# A minibinder on the surface of a DUF1285 protein

The surface covered by this binder lies on a DUF1285 domain-containing protein from Alphaproteobacteria. It comprises a short helix rich in nonpolar side chains, the neighboring strands, and loops bearing charged and polar groups. Every structure and every effect on binding described here was predicted by computation, not measured.

Target sequence: MNDKPTNCSEPTVTAGIDDIRDCRGDRSVLGKLDIRIDRNGVWYHEGSPIHRKELVCLFASTLMRDASGAYWLVNPQEMGRIEVEDVPFVGVEIFVTGAGREQVVSLRTNVDEVVTIDNDHPFEVWTDADTGDPRPYVLLREGIHARLLRSVYYEVVGLGLEEKIDGEPFYGIWSCGSFFVMGRLDGEA

Starting binder, 66 residues: MKLSKEEMEEMIKEKIKKLEEEYDESEEIYVQLKKIEILLSIGEKTDDEYEIELIKILFRFLGFNQ

The two are predicted to dock like this:
Amino acid sequence: MNDKPTNCSEPTVTAGIDDIRDCRGDRSVLGKLDIRIDRNGVWYHEGSPIHRKELVCLFASTLMRDASGAYWLVNPQEMGRIEVEDVPFVGVEIFVTGAGREQVVSLRTNVDEVVTIDNDHPFEVWTDADTGDPRPYVLLREGIHARLLRSVYYEVVGLGLEEKIDGEPFYGIWSCGSFFVMGRLDGEA
Amino acid sequence: MKLSKEEMEEMIKEKIKKLEEEYDESEEIYVQLKKIEILLSIGEKTDDEYEIELIKILFRFLGFNQ
Repeated sequence: MNDKPTNCSEPTVTAGIDDIRDCRGDRSVLGKLDIRIDRNGVWYHEGSPIHRKELVCLFASTLMRDASGAYWLVNPQEMGRIEVEDVPFVGVEIFVTGAGREQVVSLRTNVDEVVTIDNDHPFEVWTDADTGDPRPYVLLREGIHARLLRSVYYEVVGLGLEEKIDGEPFYGIWSCGSFFVMGRLDGEA
Repeated sequence: MKLSKEEMEEMIKEKIKKLEEEYDESEEIYVQLKKIEILLSIGEKTDDEYEIELIKILFRFLGFNQ
């Protein structure tokens, strides 16, 4: 008997602002900060890019996403809204150990966060509705993804294997004992 | 204009004190102290007013009041 999913589909989209509250207390809302992350993971403040990586990494360490999909910089007492064009982070490097079904793949982001691709940090490839191009993502933490650089995505494709799931062939990668599908192969042959 | 070294030292002392009051775990305190250390290193080296403003914003979001 499967456990029903709880909390994951909770419709807590009231004012968005109150949805970030944690067990440690209420936060004051500072409004909108003039901070934006573009589709390449570049951070801007007041229209100017933040070039020093150490500052970007520190800002990123305070980033959270609420149930409505809005992005915030937060601390225990305060929170401020920011804008994100696609996803806030970019996967810039992978590390691989093992092979085949025993393979473990980890990702490093442009802010030096490292996650292992597993069921808690799944790798998914979406299709761009306008262009048909693949959009590869890895979940880093609740609601927050990194998009893989094109070169990194091609490395992941090179680690791929064909596996049959319920008799149908798929192409994907193994990591931490799970298979992450990149695409369905033609099963007619 | 610039943050003086004396101002930065005073900010450090206040932030350490607040961290010890707000966090009960030595690992969390250690993580926040490493972040403060990075900010102060940048603050000592930069003359860029833009970066100084960013540092002030970051002190706010690393669990500190200005």

The binder met this surface with its second and third helices. Each design was compared with the baseline, the best sequence up to that point, initially the starting binder.

## Contacts around the target helix

The first design was L39F+R60K. Binder L39 had rested on target L58, while binder R60 lay against target L30, formed a salt bridge with E78 and made a backbone hydrogen bond to N75. According to the model, the pair likely diminished binding greatly. No reliable pose emerged, so neither mutation could be singled out.

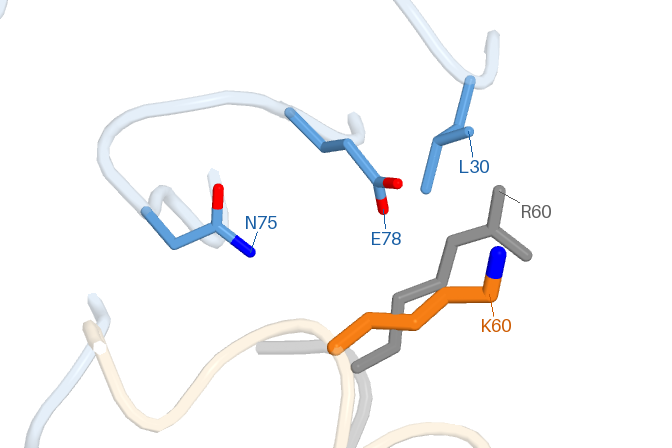
R60K near target L30, N75 and E78, with the old side chain gray, the new one orange and target residues blue. These views use one predicted model apiece and draw its polar contacts as dashes; a bond that most other predictions lack is treated as absent in the text.

In E22R+L39M+N65S, binder E22 had lacked a steady contact, L39 had touched target L58, and N65 had grazed target Q77. This variant was predicted to be a much weaker binder. Its placement was uncertain, leaving the cause unresolved.

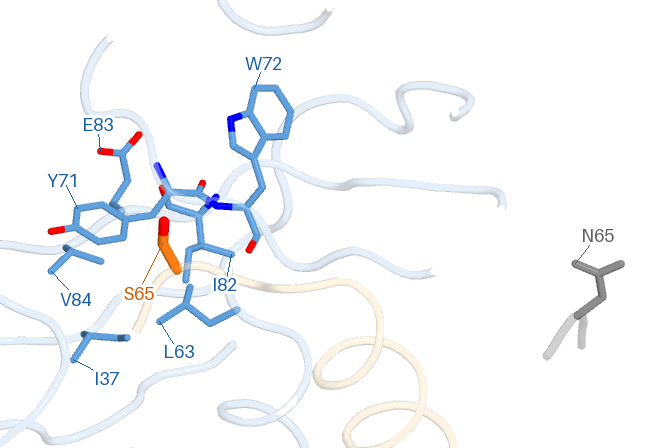
N65S overlaid on the baseline pose, with target residues including Y71, W72 and I82.

I42W+Y50L+L62Y altered both helices. Binder I42 had leaned on target R52 and L55, Y50 had packed against target H45 and S48 and hydrogen-bonded to their backbones, and L62 had brushed the target helix. Introduced into the baseline, these mutations produced a large predicted loss in binding. The model found no convincing arrangement. Crowding by the new rings and leucine's lack of a hydroxyl were both plausible causes.

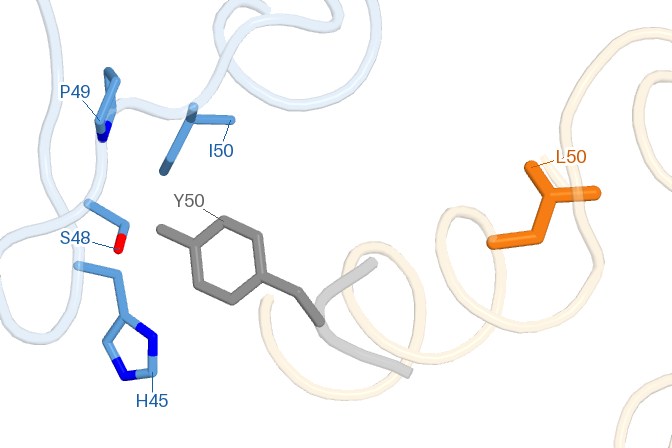
Y50L overlaid on the baseline pose, beside target H45, S48, P49 and I50.

L39M+E51S+I57A replaced binder L39, against target L58; E51, which touched target L55 and formed a salt bridge with R52; and I57, against target H45 and F59. With these applied, binding was expected to fall sharply. Again the pose was unreliable. Charge pairing and nonpolar surface had been removed together, although every design so far that changed L39 had also fared poorly.

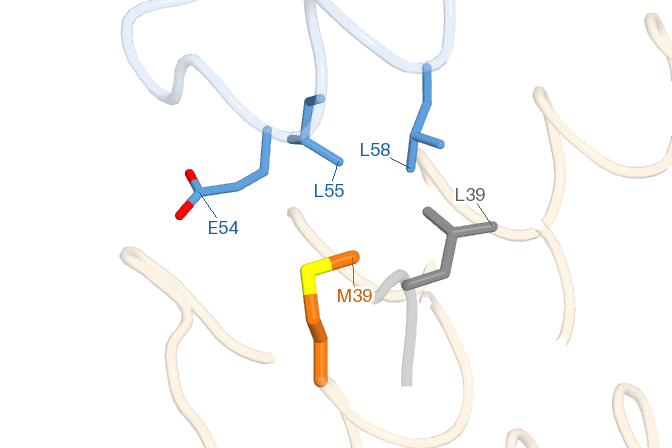
L39M overlaid on the baseline pose, facing target E54, L55 and L58.

In I36M+K45S+L58V, binder I36 and K45 had made no lasting contacts, whereas binder L58 had sat against target L55, L58 and F59. The variant's computed binding was far stronger, and it became the baseline. Binder V58 retained target L58 and F59, S45 grazed target R52, and M36 stayed clear of the target. Binder I42 gained target E54, while E51 and E53 lost some packing. The smaller valine may have let the helices settle better, or removing lysine may have eased repulsion from target R52, but no mutation was tested alone.

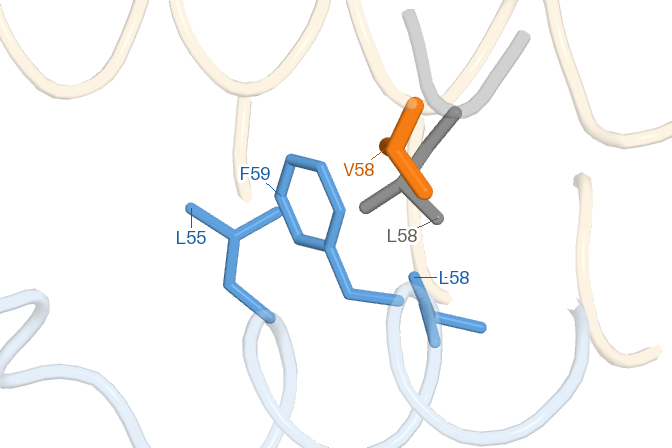
L58V beside target L55, L58 and F59, with the preceding binder overlaid on the variant's pose.

## The rim and the strand-lined pocket

E27P+I38E+N65Q involved binder E27, which had no steady partner; I38, now only skimming target E54 and L58; and N65, skimming target N75 and Q77. Relative to the baseline, it seemed in the model to leave complex formation about unchanged, and it was not retained. Binder P27 stayed off the interface, and E38 and Q65 made only glancing contact, which probably explained the tolerance.

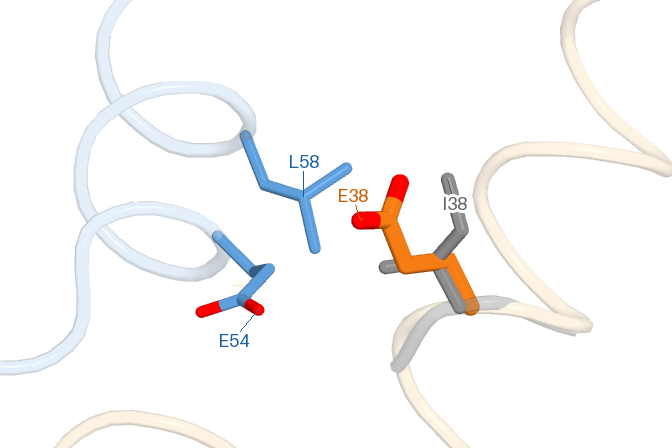
I38E beside target E54 and L58.

E27P+R60K paired the same proline with a change at binder R60, the partner of target L30, N75 and E78. The model indicated little or no effect on binding, and the baseline stayed. Lysine preserved all those contacts, including the salt bridge, so either long, positive side chain appeared adequate. This cast suspicion on L39F in the first design, though the background differed.

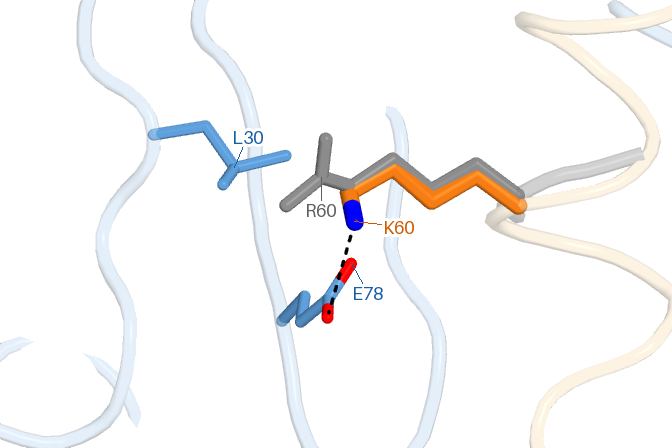
R60K beside target L30 and E78.

Y50H+E51N+F61Q changed binder Y50, against target H45 and S48; E51, paired with target R52; and F61, which filled a pocket of target L30, L33, T62, L73, V74 and M79. The variant was modelled as a much weaker binder. Binder H50 hydrogen-bonded to target H45, but N51 lost the salt bridge and Q61 made only a backbone hydrogen bond to target N75. A polar amide probably suited the greasy pocket poorly, though the losses could not be separated.

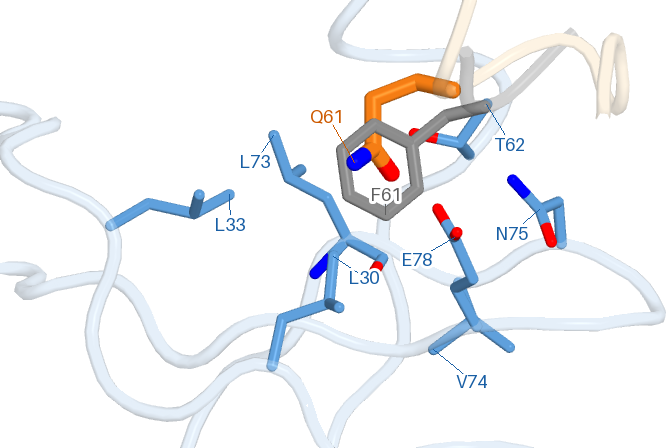
F61Q among target L30, L33, T62, L73, V74, N75 and E78.

## The central patch and its neighbors

I38H+L54I changed the peripheral binder I38, near target E54 and L58, and binder L54, nestled among target H45, I50, L55 and F59. The pair produced a steep loss in predicted binding. With no dependable pose, the contacts offered no explanation, although isoleucine's branching near the backbone can make it a poor substitute for leucine in a helix.

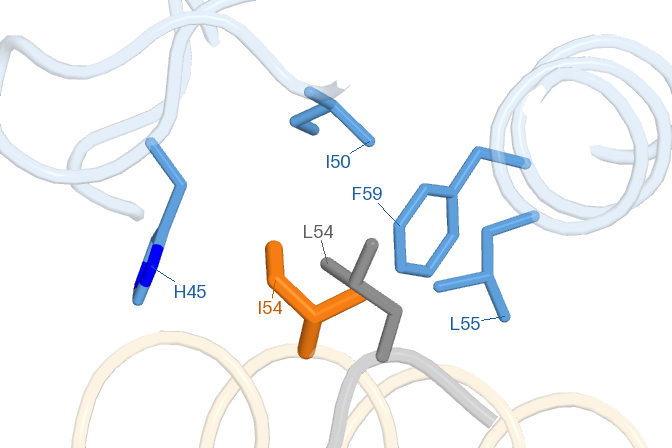
L54I among target H45, I50, L55 and F59.

I57Y+F61L exchanged binder I57, on target H45 and F59, and the pocket residue F61. Binding was predicted to go down. Binder Y57 additionally reached target L33 and I35, but L61 packed only against target F59 and L73, and binder R60 slipped off target L30. The added reach apparently failed to compensate for a less completely filled pocket.

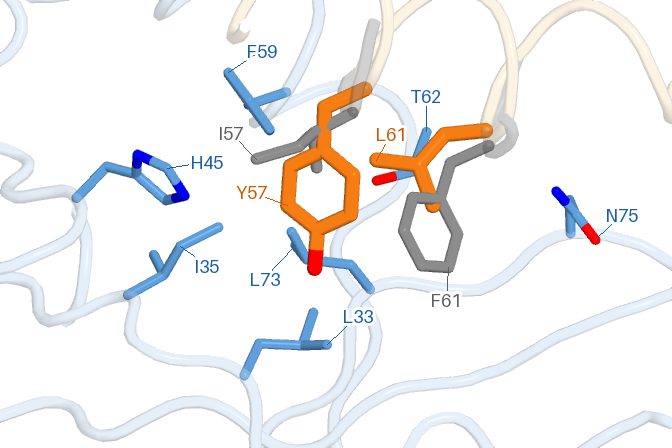
I57Y+F61L with target L33, I35, H45, F59, T62, L73 and N75.

L54V+R60I altered binder L54, on the central patch around target I50 and F59, and R60, on target L30 and E78. Computed binding was weaker than the baseline's. Valine kept all of leucine's partners, and binder I55 gained target L55, but I60 retained only the backbone bond to target N75. Losing the salt bridge and its accompanying packing was the likelier cause.

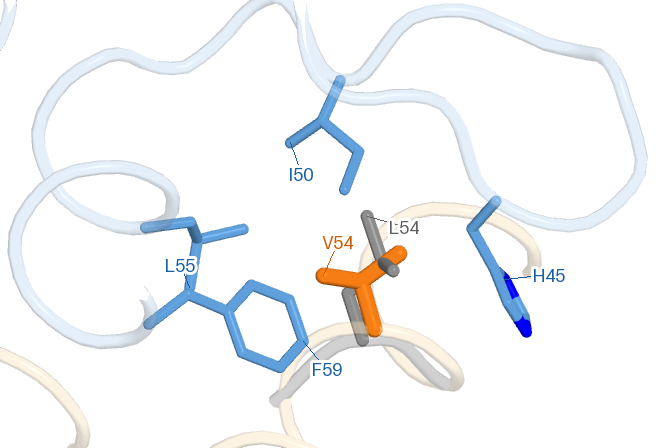
L54V among target H45, I50, L55 and F59.

L54F+R60G+F61W changed the same central and salt-bridging residues along with binder F61 in the pocket. In the model, it strongly disfavored complex formation. Binder F54 kept the central partners, and W61 packed widely and hydrogen-bonded to target T62. However, G60 made no steady contact, and binder K35 lost its hydrogen bond to target S61. Glycine may also have loosened the helix, or the larger rings may have strained the fit. Extensive contact did not ensure a better prediction.

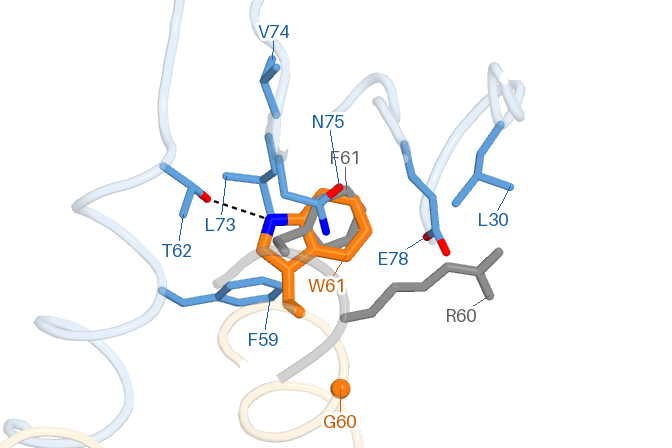
R60G+F61W with target L30, F59, T62, L73, V74, N75 and E78.

R60K+F61V+N65R changed binder R60, paired with target E78; F61, in the pocket; and N65, near target Q77. The model suggested that it diminished binding. Binder R65 packed on target Q77, but V61 packed only on target T62 and L73, and K60 formed no salt bridge. Since lysine had been tolerated earlier, the undersized valine was the leading suspect.

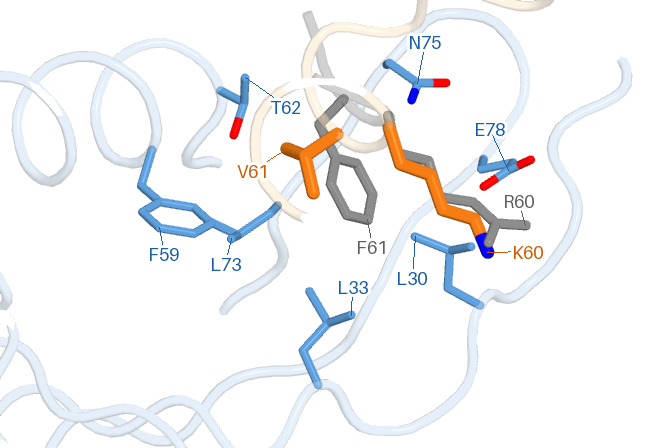
R60K+F61V with target L30, L33, F59, T62, L73, N75 and E78.

E27D+K35E+L54K replaced the noncontacting binder E27; K35, which lay on target L58 and hydrogen-bonded to S61; and the central L54. This variant was predicted to bind far more weakly. It had no trustworthy pose. Burying lysine in a largely nonpolar patch would be costly, though the charge reversal at binder position 35 may have contributed.

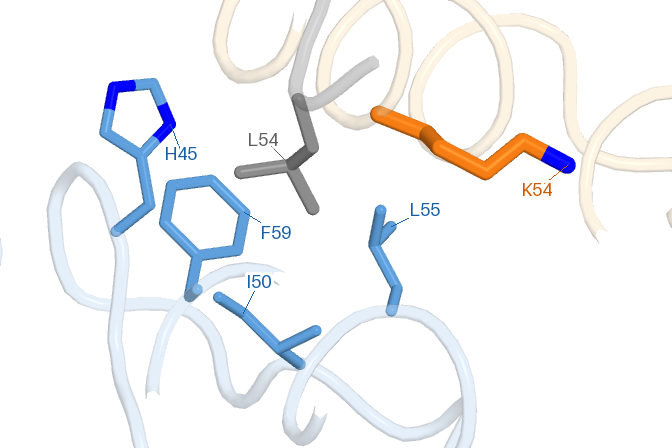
L54K overlaid on the baseline pose, among target H45, I50, L55 and F59.

## The flanking loops and the helix between them

L39V+Y50R changed binder L39, on target L58, and Y50, on target H45 and S48. Together they produced a loss in modelled binding. Valine still touched target L58, whereas arginine merely brushed S48. The lost ring packing and hydrogen bonds offered one explanation, but a cost from valine could not be excluded.

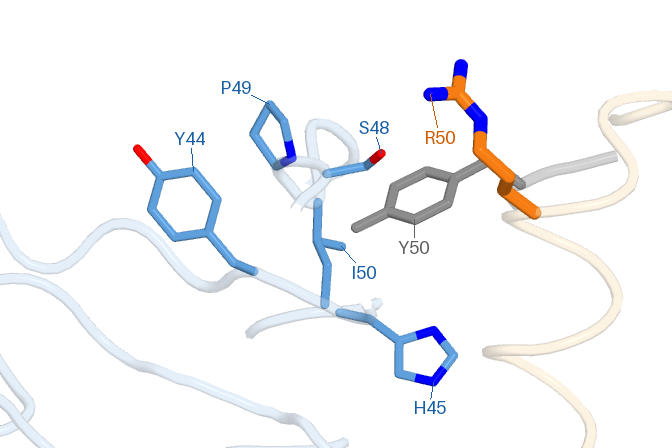
Y50R beside target Y44, H45, S48, P49 and I50.

L54A+F64Y altered binder L54, among target H45, I50, L55 and F59, and F64, a loop residue without a steady partner. Binding was predicted to go up, and this design became the baseline. Alanine kept target I50 and F59, while Y64 settled on target N75, P76 and Q77. Binder I55 gained target L55, E51 regained packing on target R52, and F61 added a backbone bond to target N75. Binder Y50 lost its hydrogen bonds, so these were evidently dispensable here. The new loop contact, a closer fit around alanine, or both could have accounted for the gain.

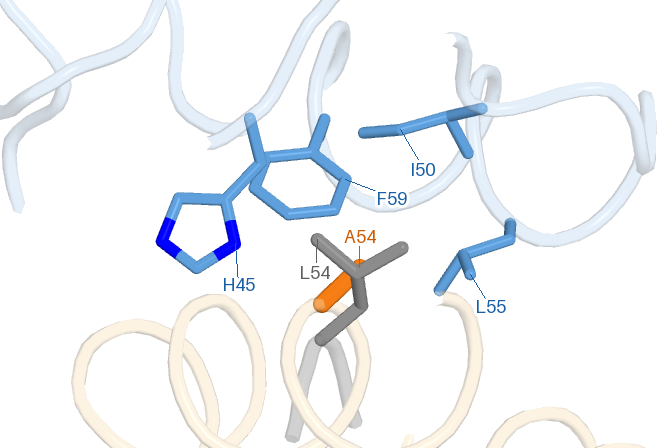
L54A among target H45, I50, L55 and F59.

I42A+S45T+A54K changed binder I42, on target R52, E54 and L55; S45, now hydrogen-bonded to target R52; and A54, on target I50 and F59. Predicted binding was far weaker than the baseline's, and no credible pose was found. Lysine at binder position 54 had again accompanied a large loss, consistent with poor tolerance of buried charge, although trimming I42 could also have mattered.

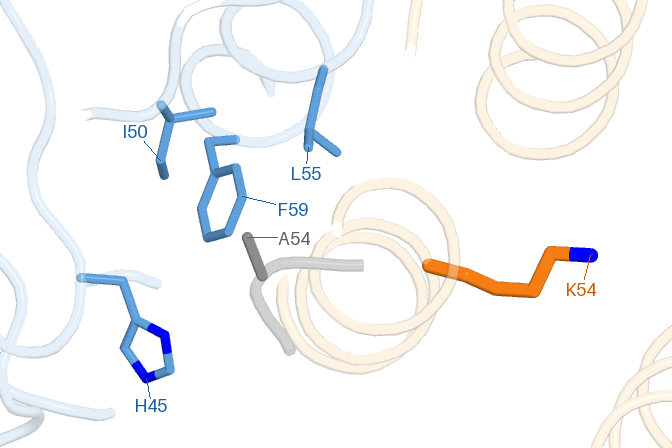
A54K overlaid on the baseline pose, among target H45, I50, L55 and F59.

## The interface as a whole

The best design carried I36M+K45S+L54A+L58V+F64Y. It had a confidently modelled interface and was predicted to bind far better than the starting binder.

Its sequence: MKLSKEEMEEMIKEKIKKLEEEYDESEEIYVQLKKMEILLSIGESTDDEYEIEAIKIVFRFLGYNQ

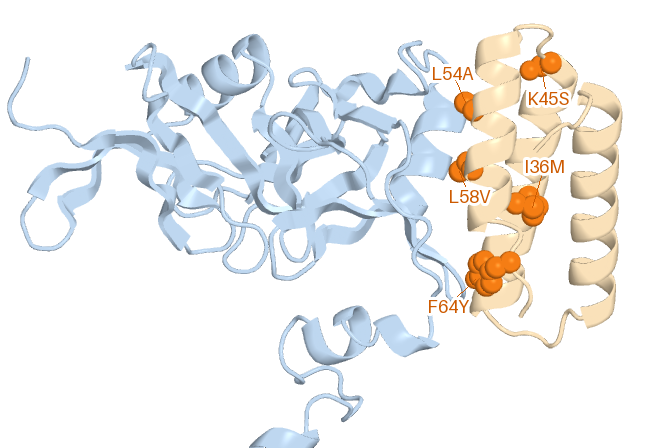
The final complex, with the target pale blue, the binder pale orange and side chains differing from the start as orange spheres.

Because mutations came in groups, the preferences at individual positions remained inferences. The predictions favored a nonpolar binder face of moderate bulk: A54, I57 and V58 around target F59, L39 and I42 along the target helix, and phenylalanine at 61 in the pocket beside target L73. Around this core, they favored a long, positive side chain at binder position 60 for target E78, E51 and S45 for target R52, and K35 for target S61. Tyrosines at binder positions 50 and 64 lay against the flanking target loops.

Binder positions 27, 38 and 65 tolerated some change. The predictions argued against lysine at 54, a smaller or polar residue at 61, loss of the positive charge at 60 and, less clearly, replacement of L39 or Y50.